Biochemist: A phenylalanine on a strand, close to two valines and an isoleucine, marks the site on our target, a bacterial protein of the peptidoglycan DD-metalloendopeptidase family. The target sequence is MRSPSKWAVIAALATTAFLSGLALPTTATNATNSIGAPVWMSPLPGERPLLTGFHPQAKRGSGAPHATHMGVDFLATFGEEIRAPIDGVISFAGTVNEMPIVVLTHHDQLVLRRTTYLPATTDFAIGYPVMQGVNFARVAPRFHCARPCLHWGERIGARYANPMKHLGQAVLLPRFS

The starting antibody Fv, with heavy (HC) and light (LC) chains each numbered sequentially, is VH: QVQLVQSGAEVKKPGSSVKVSCKASGGSISSLPISWVRQAPGQGLEWMGWILSIIGATNYAQKFQGRVIITADESSNTAYMELNSLKSEDTAVYYCAKEDGYPSSKGGWQDWYALDIWGQGTMVTVSS VL: DIVLTQTPLSLPVSLGDQASISCRSSQSVDNSDERTYLHWYLQKPGQSPKLLIYKTSNRFSGVPDRFSGSGSGTDFTLKISRVEAEDLGVYFCSQSTSSMVETFGAGTKLELK

Predicted complex (target, then binder):
Amino acid sequence: MRSPSKWAVIAALATTAFLSGLALPTTATNATNSIGAPVWMSPLPGERPLLTGFHPQAKRGSGAPHATHMGVDFLATFGEEIRAPIDGVISFAGTVNEMPIVVLTHHDQLVLRRTTYLPATTDFAIGYPVMQGVNFARVAPRFHCARPCLHWGERIGARYANPMKHLGQAVLLPRFS
Amino acid sequence: QVQLVQSGAEVKKPGSSVKVSCKASGGSISSLPISWVRQAPGQGLEWMGWILSIIGATNYAQKFQGRVIITADESSNTAYMELNSLKSEDTAVYYCAKEDGYPSSKGGWQDWYALDIWGQGTMVTVSS
Amino acid sequence: DIVLTQTPLSLPVSLGDQASISCRSSQSVDNSDERTYLHWYLQKPGQSPKLLIYKTSNRFSGVPDRFSGSGSGTDFTLKISRVEAEDLGVYFCSQSTSSMVETFGAGTKLELK
């Protein structure tokens, strides 16, 4: 028998951390809006050009058609730190088709929500809890855009969603200078 | 250990569709890269595609592009392969199999892409 | 576009014989920035395929040491030092890519004389 499957070992560790009731993210650290919903942070700081938007359906017929795009691409640089938009757990880190990918699973009892970051690497293990705003990954040197970029995706269950819709929400608490 | 158990044999008419299930135990289906491979009677193995649902990725062999849909349902821990517009040459045993892969000691991923765990196979017969 | 050519397609043996099965790839296994790997599977009559050898020469868990794999570039070999009855069946070589695309050879049937 091969050593416990690397998939099974990773899954077992993550499952044990969640199922054992360990004090993983012990507080709700997300900022909230005027109706109590979590306010997301952008995964990259500062004003950030959006190179490619969310296009769940291909554009046809005129000039320069585009393929479907199931997330957004921000202009980025190699080695740049990526921060958690909301509280989550690192649930995948690896290379698929030569693309390094990190996934956060977000604690949301109403829905199964995941955010995906590529090209991205992490030094943290699967199952590591990450609070909103905490750096959890870095932009890796791979190309899927004409310029260096970070793809940011959101899924709710199997359905893709536009993560940009979370970024325009008001913050309930005043900021201090 | 991971195990994969598939749905039972099916008899279908040409032009219809089939959806074969592959239930995982010993691991979460979302974290398992699952491939589908078929074998026509007396023939070799033919890769159809894969899913790794935790990253939201699928990839289909060119021959099946447009006819095959591979999905996963995390609540039932089950992967599915649907093949549409069936023809008599689609008569085969359909297997699900787990791709091999693991994170490296540096927190990355090191893939071997060997199919290390196989389901028992599902015979699909397409006849009029 | 990878093509795997296995030889022979049928290999009649007596129990206790040595057996050697060749797999040749149309593209090199070890010449790319993309990782590609060569594997061997055994399908016994009426059963699902089972992984024997991964990444050219590594025996999968539970595979007896009478099985060995070797090769580089485009030419690969599976050897069985002493064939046993449980070794009968069809052997497939396979090449996988970093995109998890799998290609299979046509198979070599190991059967009794």
């Amino acid at each position: 028998m091969r050593s416990p499957s690397k998939w099974a070992v990773i899954a077992a560790l993550a499952t044990t951390a969640f199922l054992s009731g360990l004090a993983l993210p012990t507080t709700a650290t997300n900022a909230t809006n005027s109706i109590g919903a979590p306010v997301w942070m952008s995964p990259l700081p500062g004003e950030r050009p959006l190179l490619t938007g969310f296009h769940p359906q291909a554009k046809r017929g005129s000039g320069a058609p585009h393929a479907t795009h199931m997330g957004v691409d921000f202009l980025a640089t190699f080695g740049e730190e990526i921060r958690a938009p909301i509280d989550g757990v690192i649930s995948f880190a690896g290379t698929v088709n030569e693309m390094p990918i990190v996934v956060l699973t977000h604690h949301d009892q109403l829905v199964l929500r995941r955010t995906t970051y590529l090209p991205a690497t992490t030094d943290f293990a699967i199952g590591y809890p990450v609070m909103q705003g905490v750096n959890f990954a870095r932009v890796a040197p791979r190309f899927h855009c004409a310029r260096p970029c970070l793809h940011w995706g959101e899924r709710i269950g199997a359905r893709y969603a536009n993560p940009m819709k979370h970024l325009g929400q008001a913050v309930l608490l005043p900021r201090f200078s | 250990q991971v195990q994969l158990v598939q749905s039972g044999a099916e008899v279908k008419k040409p032009g219809s569709s089939v959806k074969v299930s592959c239930k995982a135990s010993g691991g979460s289906i979302s974290s398992l890269p699952i491939s589908w491979v078929r074998q026509a009677p007396g023939q070799g193995l033919e890769w159809m595609g894969w899913i790794l649902s935790i990253i939201g990725a699928t990839n289909y062999a060119q021959k099946f592009q447009g006819r095959v849909i591979i999905t996963a349902d995390e609540s039932s821990n089950t992967a599915y392969m649907e093949l549409n517009s069936l023809k008599s040459e689609d008569t085969a045993v359909y297997y699900c199999a787990k791709e091999d892969g693991y994170p490296s000691s540096k927190g990355g991923w090191q893939d071997w892409y060997a199919l290390d765990i196989w389901g028992q196979g599902t015979m699909v017969t397409v006849s009029s | 576009d990878i093509v795997l050519t296995q030889t022979p397609l049928s290999l009649p043996v007596s129990l206790g014989d040595q057996a050697s099965i060749s797999c040749r790839s149309s593209q090199s296994v070890d010449n790319s920035d993309e990782r590609t790997y060569l594997h061997w599977y055994l399908q016994k009559p009426g059963q699902s395929p089972k992984l024997l050898i991964y990444k050219t020469s590594n025996r999968f868990s539970g595979v007896p040491d009478r099985f060995s794999g070797s090769g580089s570039g485009t030419d690969f070999t599976l050897k069985i030092s002493r064939v046993e009855a449980e070794d009968l069946g069809v052997y497939f070589c396979s090449q996988s890519t970093s995109s998890m695309v799998e290609t299979f050879g046509a198979g070599t049937k190991l059967e009794l004389k």

Structural biologist: Both the structures and the effects on binding are computational predictions, and none has been measured experimentally. The phenylalanine is target F92, which is covered by HC L52, I54 and I55 of CDR-H2. HC E74 forms a salt bridge with target R114, CDR-H3 lies against target G94 and T95, and the LC meets target N97 and E98. This design is our reference until a mutant improves on it.

Biochemist: What does HC P33A/G108M do?

Structural biologist: It is expected to hurt badly. HC P33 in CDR-H1 has no stable contact, and HC G108 in CDR-H3 only grazes target A93 and G94. The mutant has no reliable pose, so whether the lost proline or the added bulk matters is unclear.

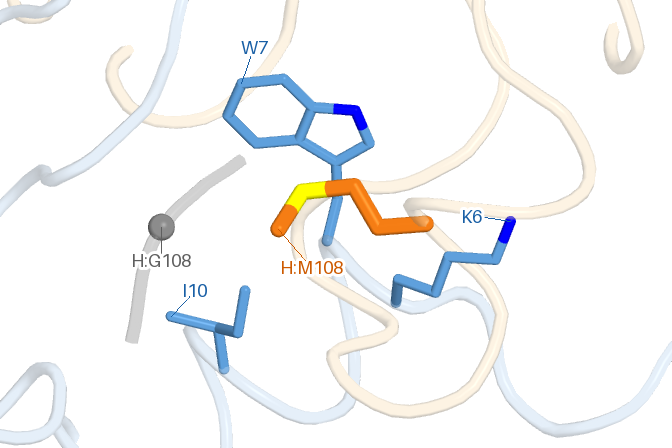
HC G108M overlaid on the reference pose near target K6, W7 and I10, with the old residue gray, the new one orange and the target blue. Only one of the repeated predictions is pictured each time, with dashes for its possible hydrogen bonds; the description keeps to bonds found in a majority of the models.

Biochemist: And HC Y113P?

Structural biologist: That is a large predicted loss. The CDR-H3 tyrosine hydrogen-bonds to the backbone of target T95, whereas proline makes no lasting contact and the pose shifts. Proline also restricts the backbone and lacks an amide hydrogen, so it may distort the loop.

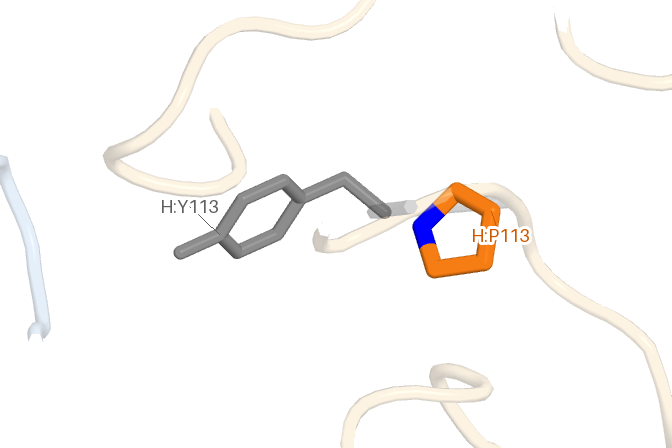
HC Y113P, with no target residue near enough to draw.

Biochemist: How does HC P33T/W109R fare?

Structural biologist: It is predicted to weaken binding greatly. HC W109 in CDR-H3 rests on target G94 and T95, and the mutant cannot be placed with confidence. A positive charge may suit that uncharged strand poorly, but HC P33 changes too.

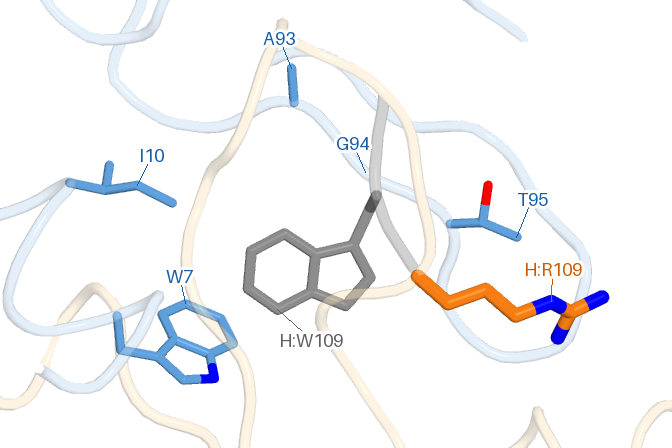
HC W109R overlaid near target A93, G94 and T95.

Biochemist: What about HC L32I/G56S with LC F60L/S98T?

Structural biologist: The combination is predicted to be strongly deleterious, with no dependable pose. HC L32 and LC F60 have no regular target contacts, but the HC G56 backbone hydrogen-bonds to target Y160, and LC S98 to target N97 and E98. Extra bulk could disturb either arrangement, though no single mutation can be blamed.

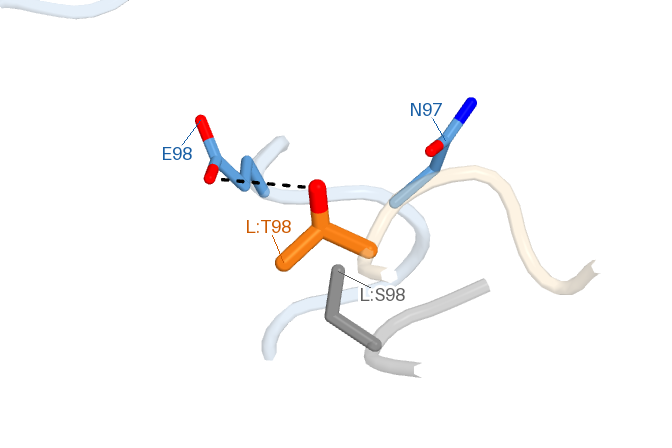
LC S98T beside target N97 and E98.

Biochemist: Take HC I55L/G108N/Q110L/W112F.

Structural biologist: This is a predicted gain and becomes the reference. The pose shifts, and HC L55 keeps target V96 and I101 while giving up F92 and V103. In CDR-H3, HC N108 hydrogen-bonds to the target T122 backbone. HC L110 packs against target F92 and I126 and pairs its backbone with A93 and T95, while HC F112 also meets F92; neither of their predecessors has a stable contact. HC W109 adds a hydrogen bond to target T95 and packing against V102. The closer engagement of CDR-H3 plausibly helps, but the four mutations share the credit.

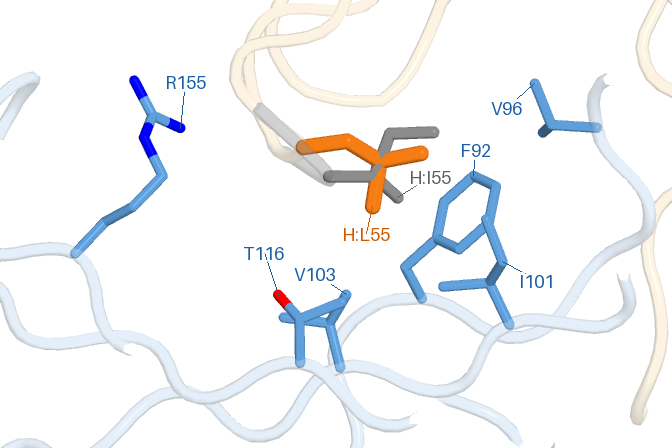
HC I55L among target F92, V96, I101 and V103.

Biochemist: What happens with HC D111E/Y113L?

Structural biologist: It is expected to help, and both mutations carry forward. HC D111 only brushes target T95, and HC Y113 has already lost its hydrogen bond in the reference pose. Neither replacement holds a contact, so the contacts leave the gain unexplained.

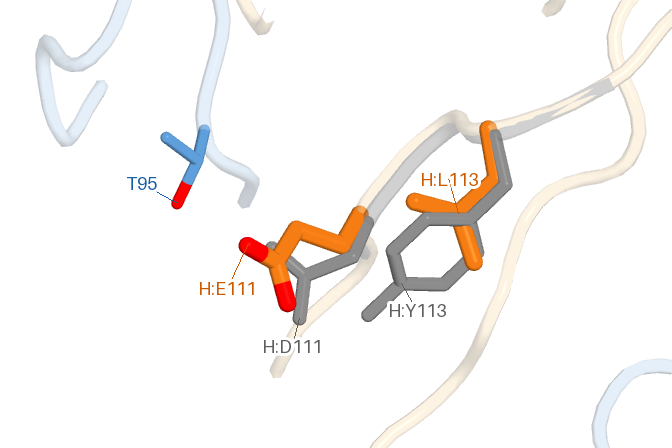
HC D111E/Y113L near target T95.

Biochemist: And HC L32A/L55F/G101Y/F112L?

Structural biologist: Binding is predicted to weaken sharply, and no trustworthy pose emerges. HC L32 and G101 have no stable contacts. HC L55 sits against target V96 and I101, with a backbone hydrogen bond to Y160, and a ring might crowd that spot. Leucine at HC 112 would also remove aromatic packing on target F92. These possibilities cannot be separated.

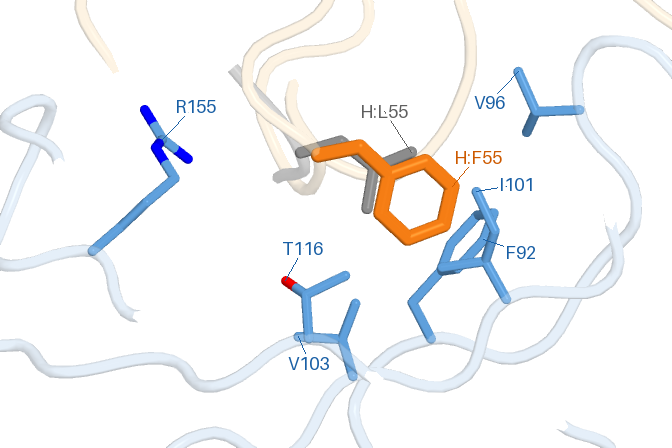
HC L55F overlaid among target F92, V96, I101 and V103.

Biochemist: What does HC D100Y/Y102K change?

Structural biologist: It is predicted to be neutral, so the reference stands. The pose moves, but neither CDR-H3 position holds on to the target before or after, which may be why the change in charge is tolerated.

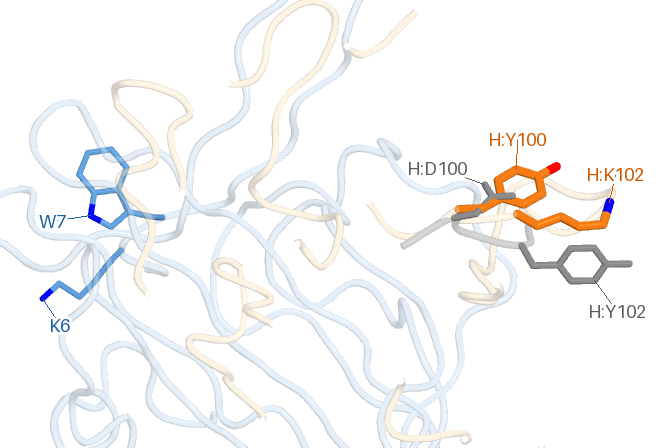
HC D100Y/Y102K near target K6 and W7.

Biochemist: How about HC L110I?

Structural biologist: That is a predicted loss. Both residues pair their backbone with target A93 and pack against I126, so the contacts do not account for it. Isoleucine branches closer to the backbone and may fit less comfortably beside the strand.

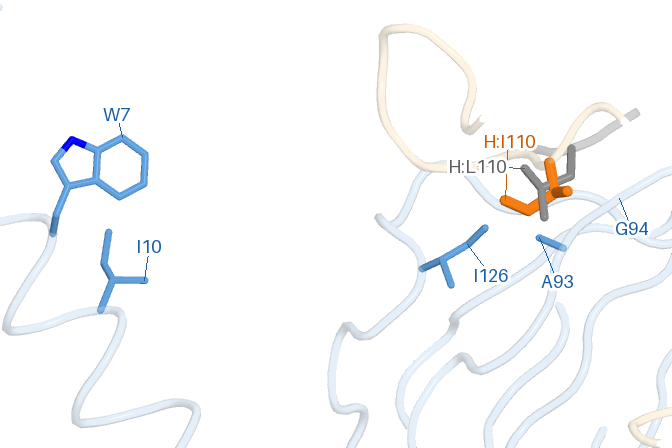
HC L110I beside target A93, G94 and I126.

Biochemist: And HC S30A?

Structural biologist: It is expected to hurt a great deal. Serine and alanine alike only skim target R114 from CDR-H1. Yet the pose shifts, and CDR-H3 loses two hydrogen bonds, from HC G107 to target I126 and from HC N108 to target T122. The hydroxyl may help organize the binder's loops.

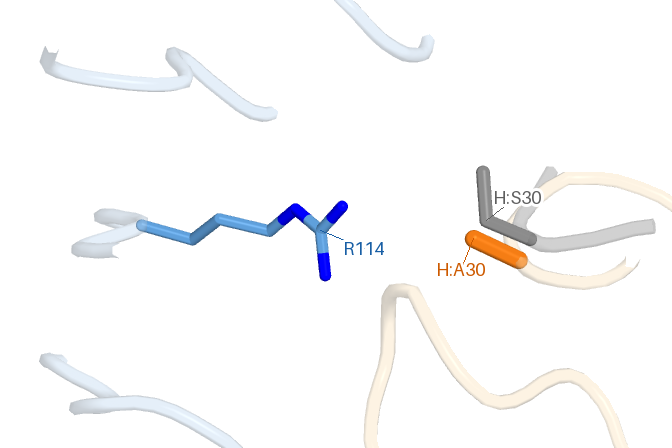
HC S30A near target R114.

Biochemist: What comes of HC P33I/L55I/L110E/F112W?

Structural biologist: It is predicted to be highly deleterious and yields no convincing pose. HC L55 and F112 revert to their starting residues, altering side chains that meet target V96, I101 and F92, and the noncontacting HC P33 is replaced again. Glutamate at HC 110 would put a charge where leucine meets hydrophobic target I126, a plausible cost that this mutant does not isolate.

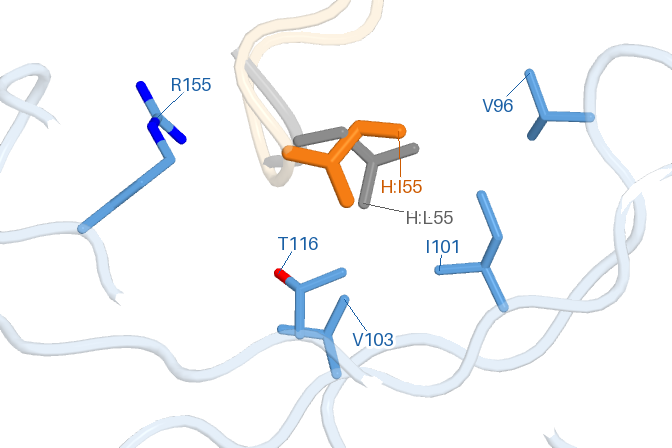
HC L55I overlaid near target V96, I101 and V103.

Biochemist: Consider HC A57L/G107T.

Structural biologist: This pair is predicted to weaken binding. HC L57 in CDR-H2 reaches target L13, where alanine has no contact, but HC T107 loses the glycine's backbone hydrogen bond to target I126. In the shifted pose, HC N108, HC F112 and LC R35 gain packing against target A125, V96 and E98, respectively, while HC W50 leaves V96. The new packing apparently fails to offset the disruption.

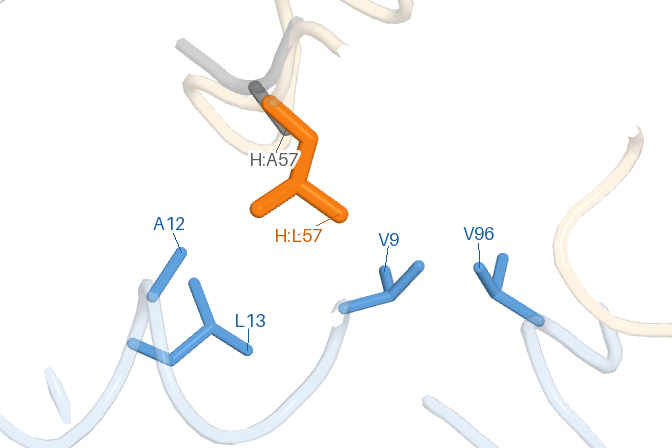
HC A57L near target V9, A12, L13 and V96.

Biochemist: What about HC P103L/W109N?

Structural biologist: That is a large predicted loss, without a reliable pose. HC W109 by now packs against target A93, G94, P100, V102 and T121 and hydrogen-bonds to T95, while HC P103 has no stable contact. Either the smaller side chain or a looser CDR-H3 could be responsible.

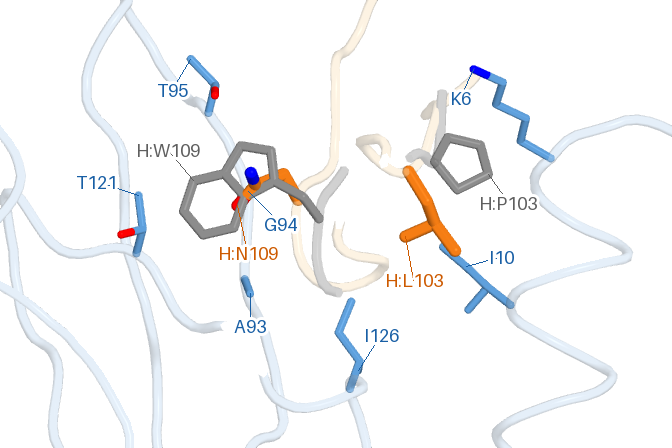
HC P103L/W109N overlaid near target A93, G94, T95 and T121.

Biochemist: And HC W109N alone?

Structural biologist: It is predicted to strengthen binding and becomes the reference. Asparagine gives up the tryptophan's contacts with target P100, V102 and T95, keeps A93, G94 and T121, and hydrogen-bonds to the backbone of G94, I101, A120 and T122. As the pose shifts, HC G107 loses its bond to target I126, while HC N108 trades its earlier T122 bond for a backbone pairing and adds bonds to the D123 and F124 backbone. A small amide, able to both donate and accept, seems to suit these backbone groups. This also implicates HC P103L in the previous mutant's loss, at least alongside HC N109.

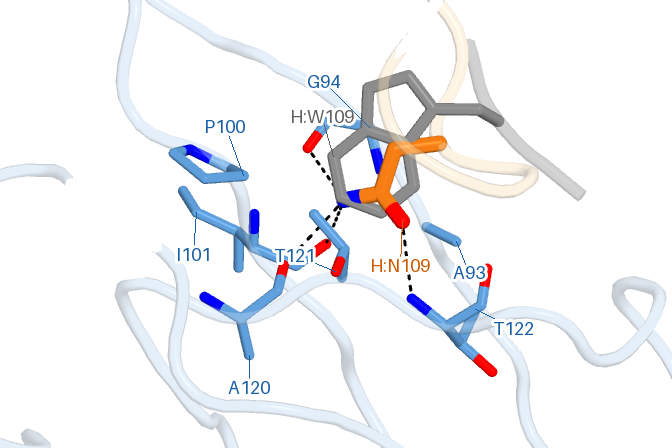
HC W109N among target G94, I101, A120, T121 and T122.

Biochemist: Which design is best overall?

Structural biologist: The one carrying HC I55L/G108N/W109N/Q110L/D111E/W112F/Y113L, with the LC unchanged. Its modeled interface is confident, and it is a large predicted gain over the start. Its sequence is VH: QVQLVQSGAEVKKPGSSVKVSCKASGGSISSLPISWVRQAPGQGLEWMGWILSILGATNYAQKFQGRVIITADESSNTAYMELNSLKSEDTAVYYCAKEDGYPSSKGNNLEFLALDIWGQGTMVTVSS VL: DIVLTQTPLSLPVSLGDQASISCRSSQSVDNSDERTYLHWYLQKPGQSPKLLIYKTSNRFSGVPDRFSGSGSGTDFTLKISRVEAEDLGVYFCSQSTSSMVETFGAGTKLELK

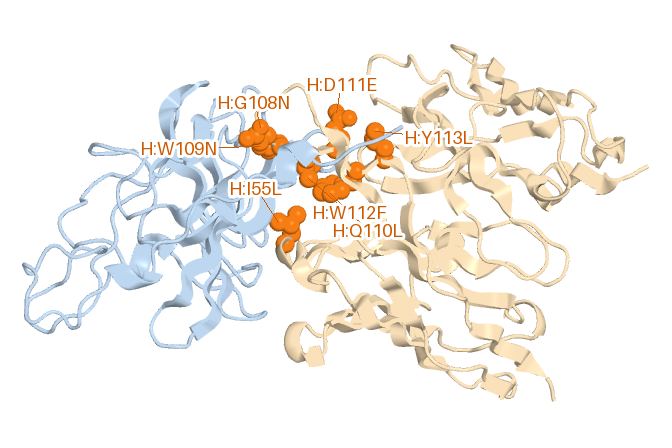
The final complex, with the target pale blue, the binder pale orange and the mutated side chains as orange spheres.

Biochemist: So what does this target want from a binder?

Structural biologist: The predictions favor hydrophobic packing beside a network of backbone hydrogen bonds. HC L52, I54, L55 and F112 cover target F92, while HC W50 and LC M100 meet target V96. Asparagines at HC 108 and 109 engage the backbone around target G94 and A120 to F124, and leucine is preferred over isoleucine at HC 110, which pairs with the strand. At the edges, the favored design keeps salt bridges from HC E74 to target R114 and LC R35 to target E98, with hydrogen bonds from CDR-H2 to target R155 and from LC S98 to target N97 and E98.

The predictions disfavor proline at HC 113, alanine at HC 30 and, alongside HC N109, leucine at HC 103. Replacing HC P33 or putting charge at HC 109 or 110 also looks risky, though those changes appear only in combinations.